# Fitting an antibody to a helical FlgN surface

A helical surface that mixes leucines with charged side chains poses a chemical problem: a binder must cover the greasy parts without stranding a charge away from water or a partner. Here that surface belongs to a FlgN family protein from Desulfurobacterium thermolithotrophum, and the binder is an antibody Fv.

Target sequence: MDVIKVLENFKSLLIKEKSLLIKGVIDEETTNELSQLEKKKLDILSELSQLDVKALKQYSSLLREIEQLNKEIESLILNNLHFIESILKEIFPERETVYGSDGKNLGEVSIFNRKI

Starting design: VH: QVQLQESGPGLVKPSETLSLTCTVSGGSIILSFVSWGWIRQPPGKGLEWIGSIYSSRRANYNPSLKSRVTISVDTSKNQFSLKMNSMTAADTAVYYCARARLNLLGGDGISLGDHIDYWGQGTLVTVSS VL: QSALTQPPSVSGAPGQRVAISCTGSSANIGSGYGVHWYQQLPRTAPKLLIYGSSLRASGVPDRFSGSQSGTSASLVITGLQPEDEADYFCQSYDSSSRSLVFGTGTKVTVL

Numbering is sequential along each chain. Every structure and every effect on binding described here comes from computation, not experiment. Each mutant is made from, and compared with, the best design so far.

## Mutant 1

Q: What is the predicted binding outcome of serine in place of heavy-chain Arg57 (CDR-H2) and aspartate in place of heavy-chain Leu105 (CDR-H3)?

A: A reduction. Arg57 forms a salt bridge with target Glu96, while Leu105 lies against target Leu63, Arg64 and Glu67. The mutant cannot be placed reliably. Losing the salt bridge or putting acid beside Glu67 could each be responsible.

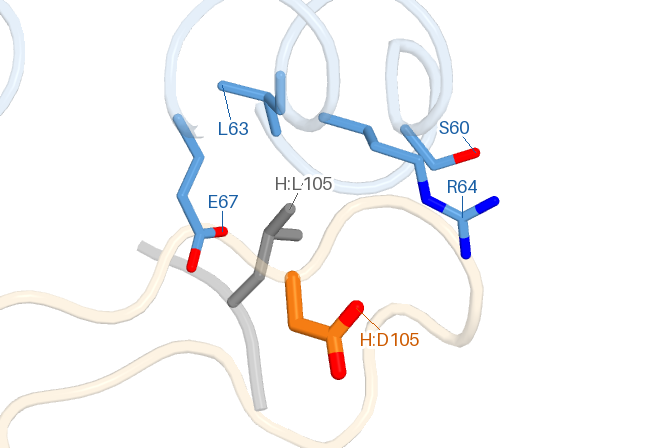
Aspartate (orange) in place of heavy-chain Leu105 (gray), with target Ser60, Leu63, Arg64 and Glu67 (blue). Dashes in these pictures mark polar contacts in a single prediction; the text counts only contacts that most of the models share.

## Mutant 2

Q: Which way does predicted affinity move with aspartate in place of heavy-chain Gly27 (CDR-H1) and glycine in place of heavy-chain Leu104 (CDR-H3)?

A: Downward, with no dependable binding geometry. Gly27 has no lasting target contact, but Leu104 rests on target Glu67 and makes a backbone hydrogen bond to it. Glycine removes that packing and may loosen the loop, though the aspartate could also contribute.

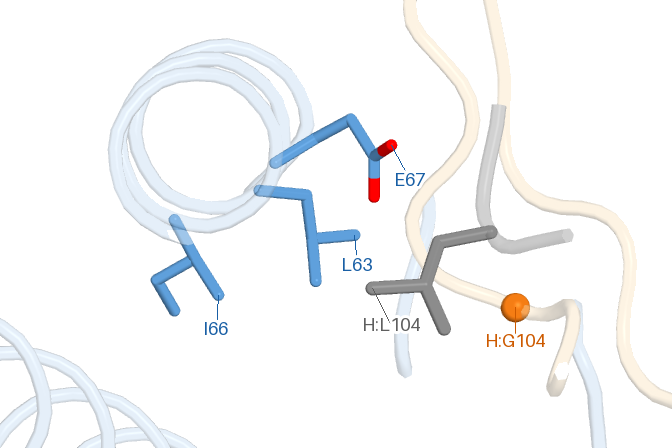
Glycine in place of heavy-chain Leu104, with target Leu63, Ile66 and Glu67.

## Mutant 3

Q: Would glutamate in place of heavy-chain Leu104 be worth keeping for binding?

A: No, predicted binding declines, and the model finds no convincing placement. Leucine packs against target Glu67, where glutamate would bring like charges together. This lone mutation suggests that the position needs a nonpolar side chain.

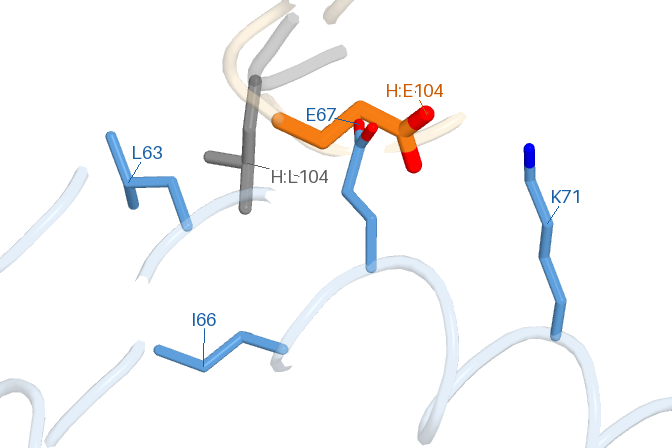
Glutamate in place of heavy-chain Leu104, overlaid on the earlier pose, with target Leu63, Ile66, Glu67 and Lys71.

## Mutant 4

Q: With glutamate in place of heavy-chain Ser32 (CDR-H1) and lysine in place of heavy-chain Asn103 (CDR-H3), is binding predicted to be more or less avid?

A: Less avid, it seems. Ser32 hydrogen-bonds to target Lys41, and Asn103 grazes target Glu67. The new charges look complementary on paper, but the longer side chains may not fit. The mutant's position is too uncertain to tell, and the starting design remains the best so far.

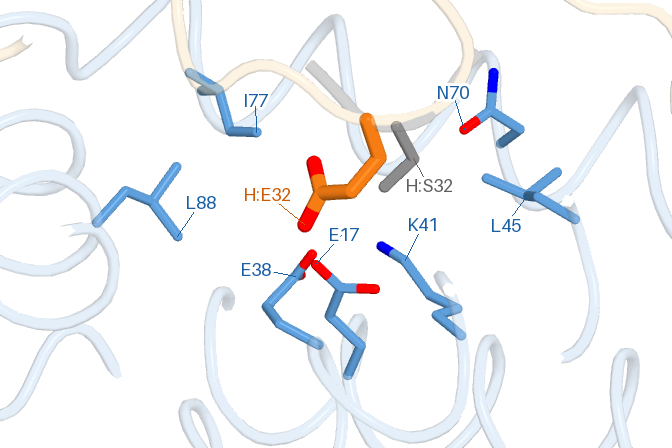
Glutamate in place of heavy-chain Ser32, overlaid on the earlier pose, with target residues including Glu38, Lys41 and Leu45.

## Mutant 5

Q: What is the computed outcome of valine in place of heavy-chain Ile110 (CDR-H3) and asparagine in place of light-chain Ser53 (CDR-L2)?

A: An improvement, and both are carried forward. As the antibody shifts, valine keeps isoleucine's contacts with target Leu56, Lys57 and Ser60 but trades Val53 for Leu63. The shorter branched side chain may seat better. Light-chain position 53 makes no consistent contact either way, although an indirect effect is possible.

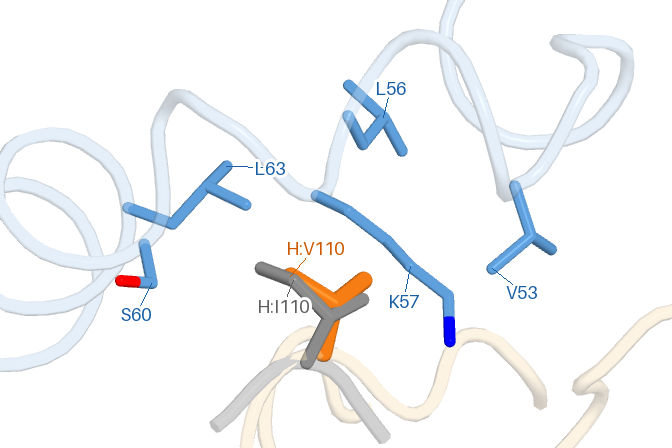
Valine in place of heavy-chain Ile110, with target Val53, Leu56, Lys57, Ser60 and Leu63.

## Mutant 6

Q: Where does predicted affinity go with asparagine in place of heavy-chain Ser56 (CDR-H2) and alanine in place of light-chain Ser31 (CDR-L1)?

A: Upward, so both stay. Ser56 has no stable contact in the current pose, whereas the longer asparagine reaches target Leu42. Alanine only brushes target Val53, as serine does. The added packing is a plausible cause, but the mutations are not separated.

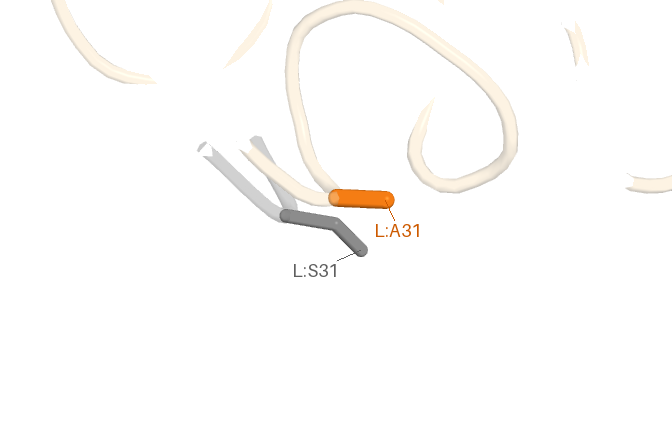
Alanine in place of light-chain Ser31, with no target residue near enough to draw.

## Mutant 7

Q: Is phenylalanine in place of light-chain Ala31 worth adopting?

A: No, modelled binding declines, and alanine stays. The ring exchanges a faint touch on target Val53 for packing against target Asp52. A carboxylate prefers water to a greasy neighbor, which may explain why a small residue does better here.

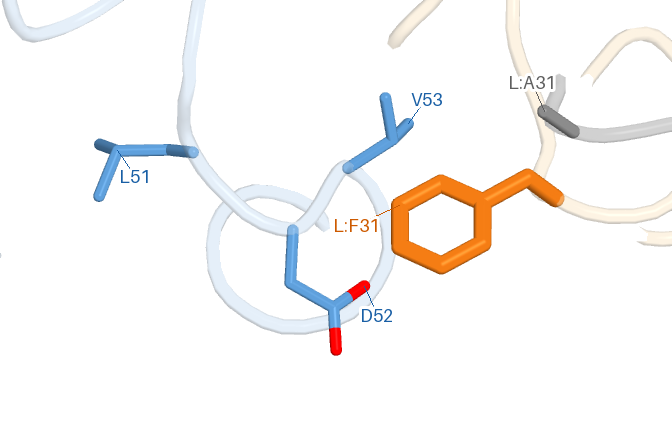
Phenylalanine in place of light-chain Ala31, with target Leu51, Asp52 and Val53.

## Mutant 8

Q: With serine in place of heavy-chain Asn103 and phenylalanine in place of heavy-chain Leu104, does the modelled antibody bind more or less avidly?

A: More avidly, it seems, and both are kept. The pose adjusts, and phenylalanine extends to target Leu45 and Leu48 while retaining leucine's packing on Leu63 and Glu67 and its backbone hydrogen bond. Serine, like asparagine, only skims Glu67. Filling a leucine-lined patch is the likelier explanation, though the ring is not tested alone.

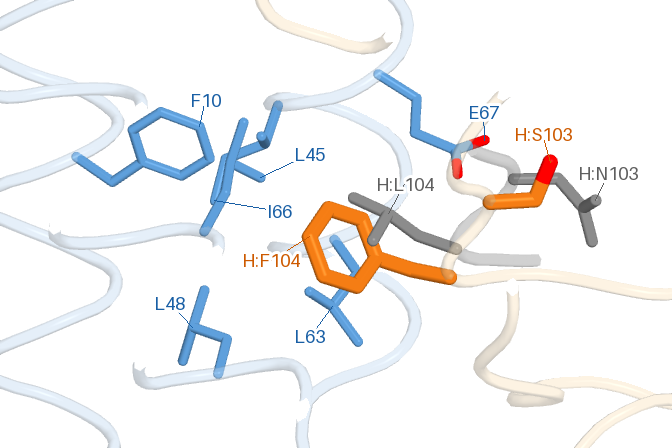
Phenylalanine in place of heavy-chain Leu104 and serine in place of heavy-chain Asn103, with target residues including Leu45, Leu48, Leu63 and Glu67.

## Mutant 9

Q: What outcome is predicted for tyrosine in place of heavy-chain Arg101 (CDR-H3) and glutamate in place of light-chain Tyr33 (CDR-L1)?

A: A large reduction, so neither is kept. Arginine's salt bridge to target Glu74 gives way to a hydrogen bond with target Asn70, and glutamate loses the ring's packing on target Val53. The antibody moves, and heavy-chain Phe104, Leu105 and Leu112 each shed some packing. A new hydrogen bond from heavy-chain Ser103 to target Glu67 apparently cannot compensate.

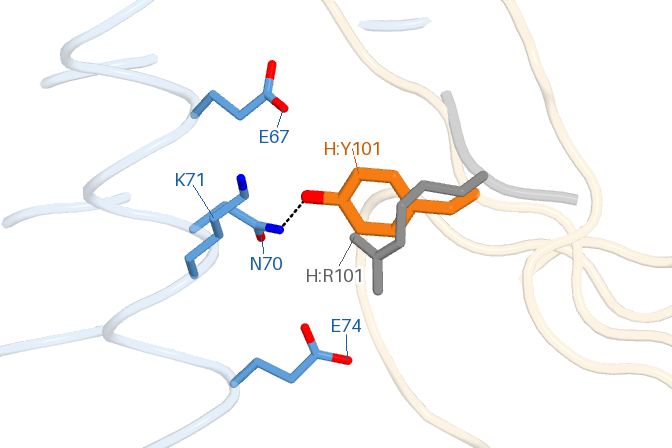
Tyrosine in place of heavy-chain Arg101, with target Glu67, Asn70, Lys71 and Glu74.

## Mutant 10

Q: Which direction does computed affinity take with glycine in place of heavy-chain Ser103 and alanine in place of light-chain Gly32 (CDR-L1)?

A: Sharply downward, and both are dropped. Either position has only marginal contacts before and after, so local packing explains little. Adding or removing glycine can reshape a loop, however, and the pose does change. Heavy-chain Phe33 leaves target Phe10 and Leu45 for Glu74, and heavy-chain Phe104 also loses Leu45. That lost nonpolar contact probably outweighs a new salt bridge from heavy-chain Arg99 to target Glu74.

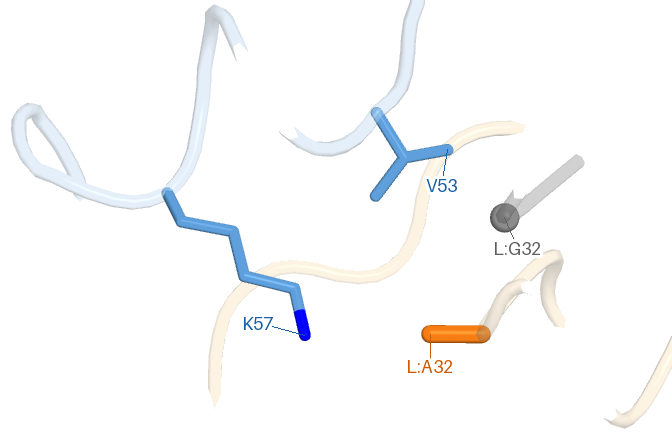
Alanine in place of light-chain Gly32, with target Val53 and Lys57.

## Mutant 11

Q: Would arginine in place of light-chain Tyr93 (CDR-L3) be worth keeping?

A: Yes, predicted binding improves, making this the best design so far. Tyrosine has no persistent contact, while arginine lies against target Ser49 and hydrogen-bonds to its backbone. A long, flexible donor seems to suit this gap. In the shifted pose, heavy-chain Phe104 also trades packing on target Glu67 for Leu56, a more natural partner.

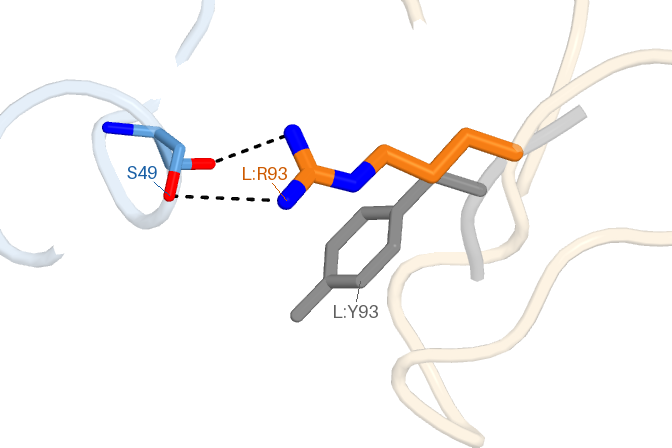
Arginine in place of light-chain Tyr93, with target Ser49.

## Mutant 12

Q: Is binding expected to be more or less avid with proline in place of heavy-chain Ser28 (CDR-H1) and serine in place of heavy-chain Tyr54 (CDR-H2)?

A: Apparently neither, so the pair is not adopted. Proline packs on target Ile77 and Leu81, where Ser28 only grazes Leu81. Meanwhile, Tyr54's contact with target Leu42 disappears, as does heavy-chain Leu102's with target Leu45. These changes may cancel, or each may matter little.

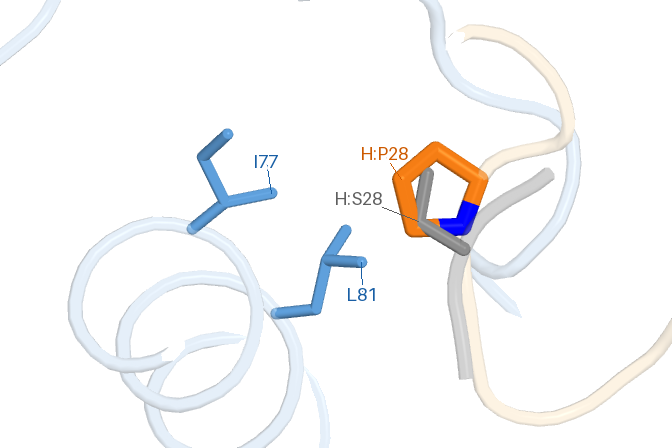
Proline in place of heavy-chain Ser28, with target Ile77 and Leu81.

## Mutant 13

Q: What is the modelled outcome of tyrosine in place of heavy-chain Phe33 (CDR-H1) and phenylalanine in place of heavy-chain Leu105?

A: A large reduction, and both are discarded. Tyrosine hydrogen-bonds to target Glu74 but abandons target Phe10 and Leu45, perhaps because its hydroxyl is ill suited to that nonpolar spot. Phe105 keeps leucine's partners, yet its bulk could share the blame: heavy-chain Phe104 loses target Leu56, and heavy-chain Leu112 loses target Val53.

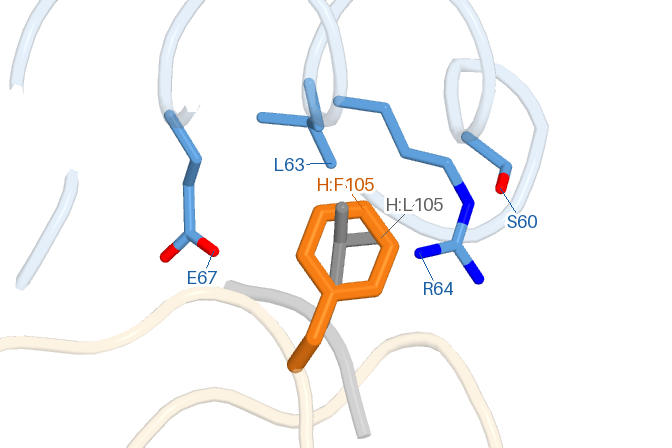
Phenylalanine in place of heavy-chain Leu105, with target Ser60, Leu63, Arg64 and Glu67.

## Mutant 14

Q: Which way does predicted affinity move with proline in place of heavy-chain Ser28 and threonine in place of heavy-chain Ser111 (CDR-H3)?

A: It stays about level, and neither is retained. Proline meets target Ile77, and threonine lightly touches target Val53, which serine does not. Heavy-chain Phe104 and Leu112 gain packing while Leu102 and Leu105 lose some, suggesting a reshuffle without net benefit.

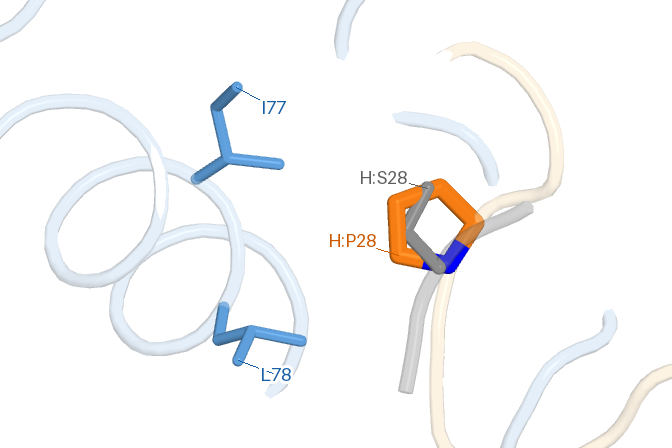
Proline in place of heavy-chain Ser28, with target Ile77 and Leu78.

## Mutant 15

Q: Is proline in place of heavy-chain Ser28 worth keeping by itself?

A: Not especially, as predicted binding barely changes, so serine stays. Proline again covers target Ile77 and Leu81, while heavy-chain Leu102 loses target Ser49. Extra packing at this edge seems to bring little overall.

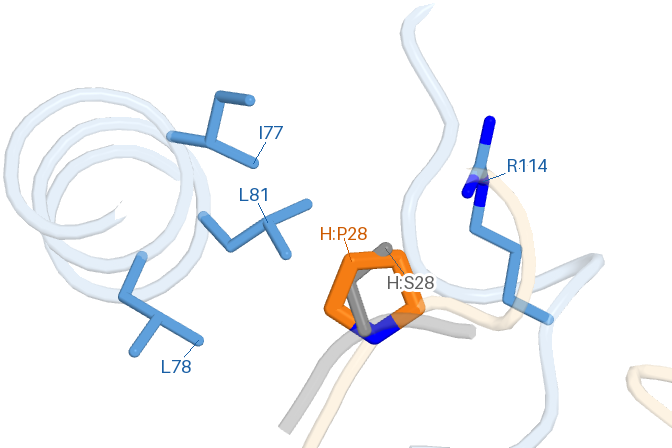
Proline in place of heavy-chain Ser28, with target Ile77, Leu78, Leu81 and Arg114.

## What this target wants

The best design overall is mutant 11, predicted to bind far better than the start, with a confidently modelled interface. It carries heavy-chain Asn56, Ser103, Phe104 and Val110, and light-chain Ala31, Asn53 and Arg93.

Final design: VH: QVQLQESGPGLVKPSETLSLTCTVSGGSIILSFVSWGWIRQPPGKGLEWIGSIYSNRRANYNPSLKSRVTISVDTSKNQFSLKMNSMTAADTAVYYCARARLSFLGGDGVSLGDHIDYWGQGTLVTVSS VL: QSALTQPPSVSGAPGQRVAISCTGSSANIGAGYGVHWYQQLPRTAPKLLIYGNSLRASGVPDRFSGSQSGTSASLVITGLQPEDEADYFCQSRDSSSRSLVFGTGTKVTVL

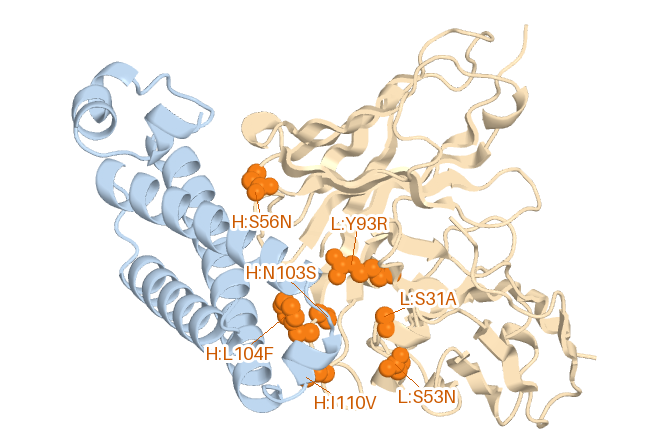
The final complex, with the target pale blue, the binder pale orange and side chains that differ from the start as orange spheres.

The predictions favor a nonpolar core. Heavy-chain Phe33 covers target Phe10 and Leu45, and heavy-chain Phe104 spans target Leu45, Leu48, Leu56 and Leu63. Modest aliphatic side chains at heavy-chain 102, 105, 110 and 112 extend that core, with light-chain Tyr33 on target Val53.

Around it, they favor well-placed polar groups: heavy-chain Arg101 with target Glu74, heavy-chain Arg58 with target Asp43, a small heavy-chain Ser32 with target Glu38 and Lys41, and light-chain Arg93 reaching the backbone of target Ser49.

They disfavor acid at heavy-chain 104 and a bulky ring at light-chain 31. Less certainly, since the mutations come in pairs, they argue against adding or removing loop glycines and against trading core packing for a new polar bond.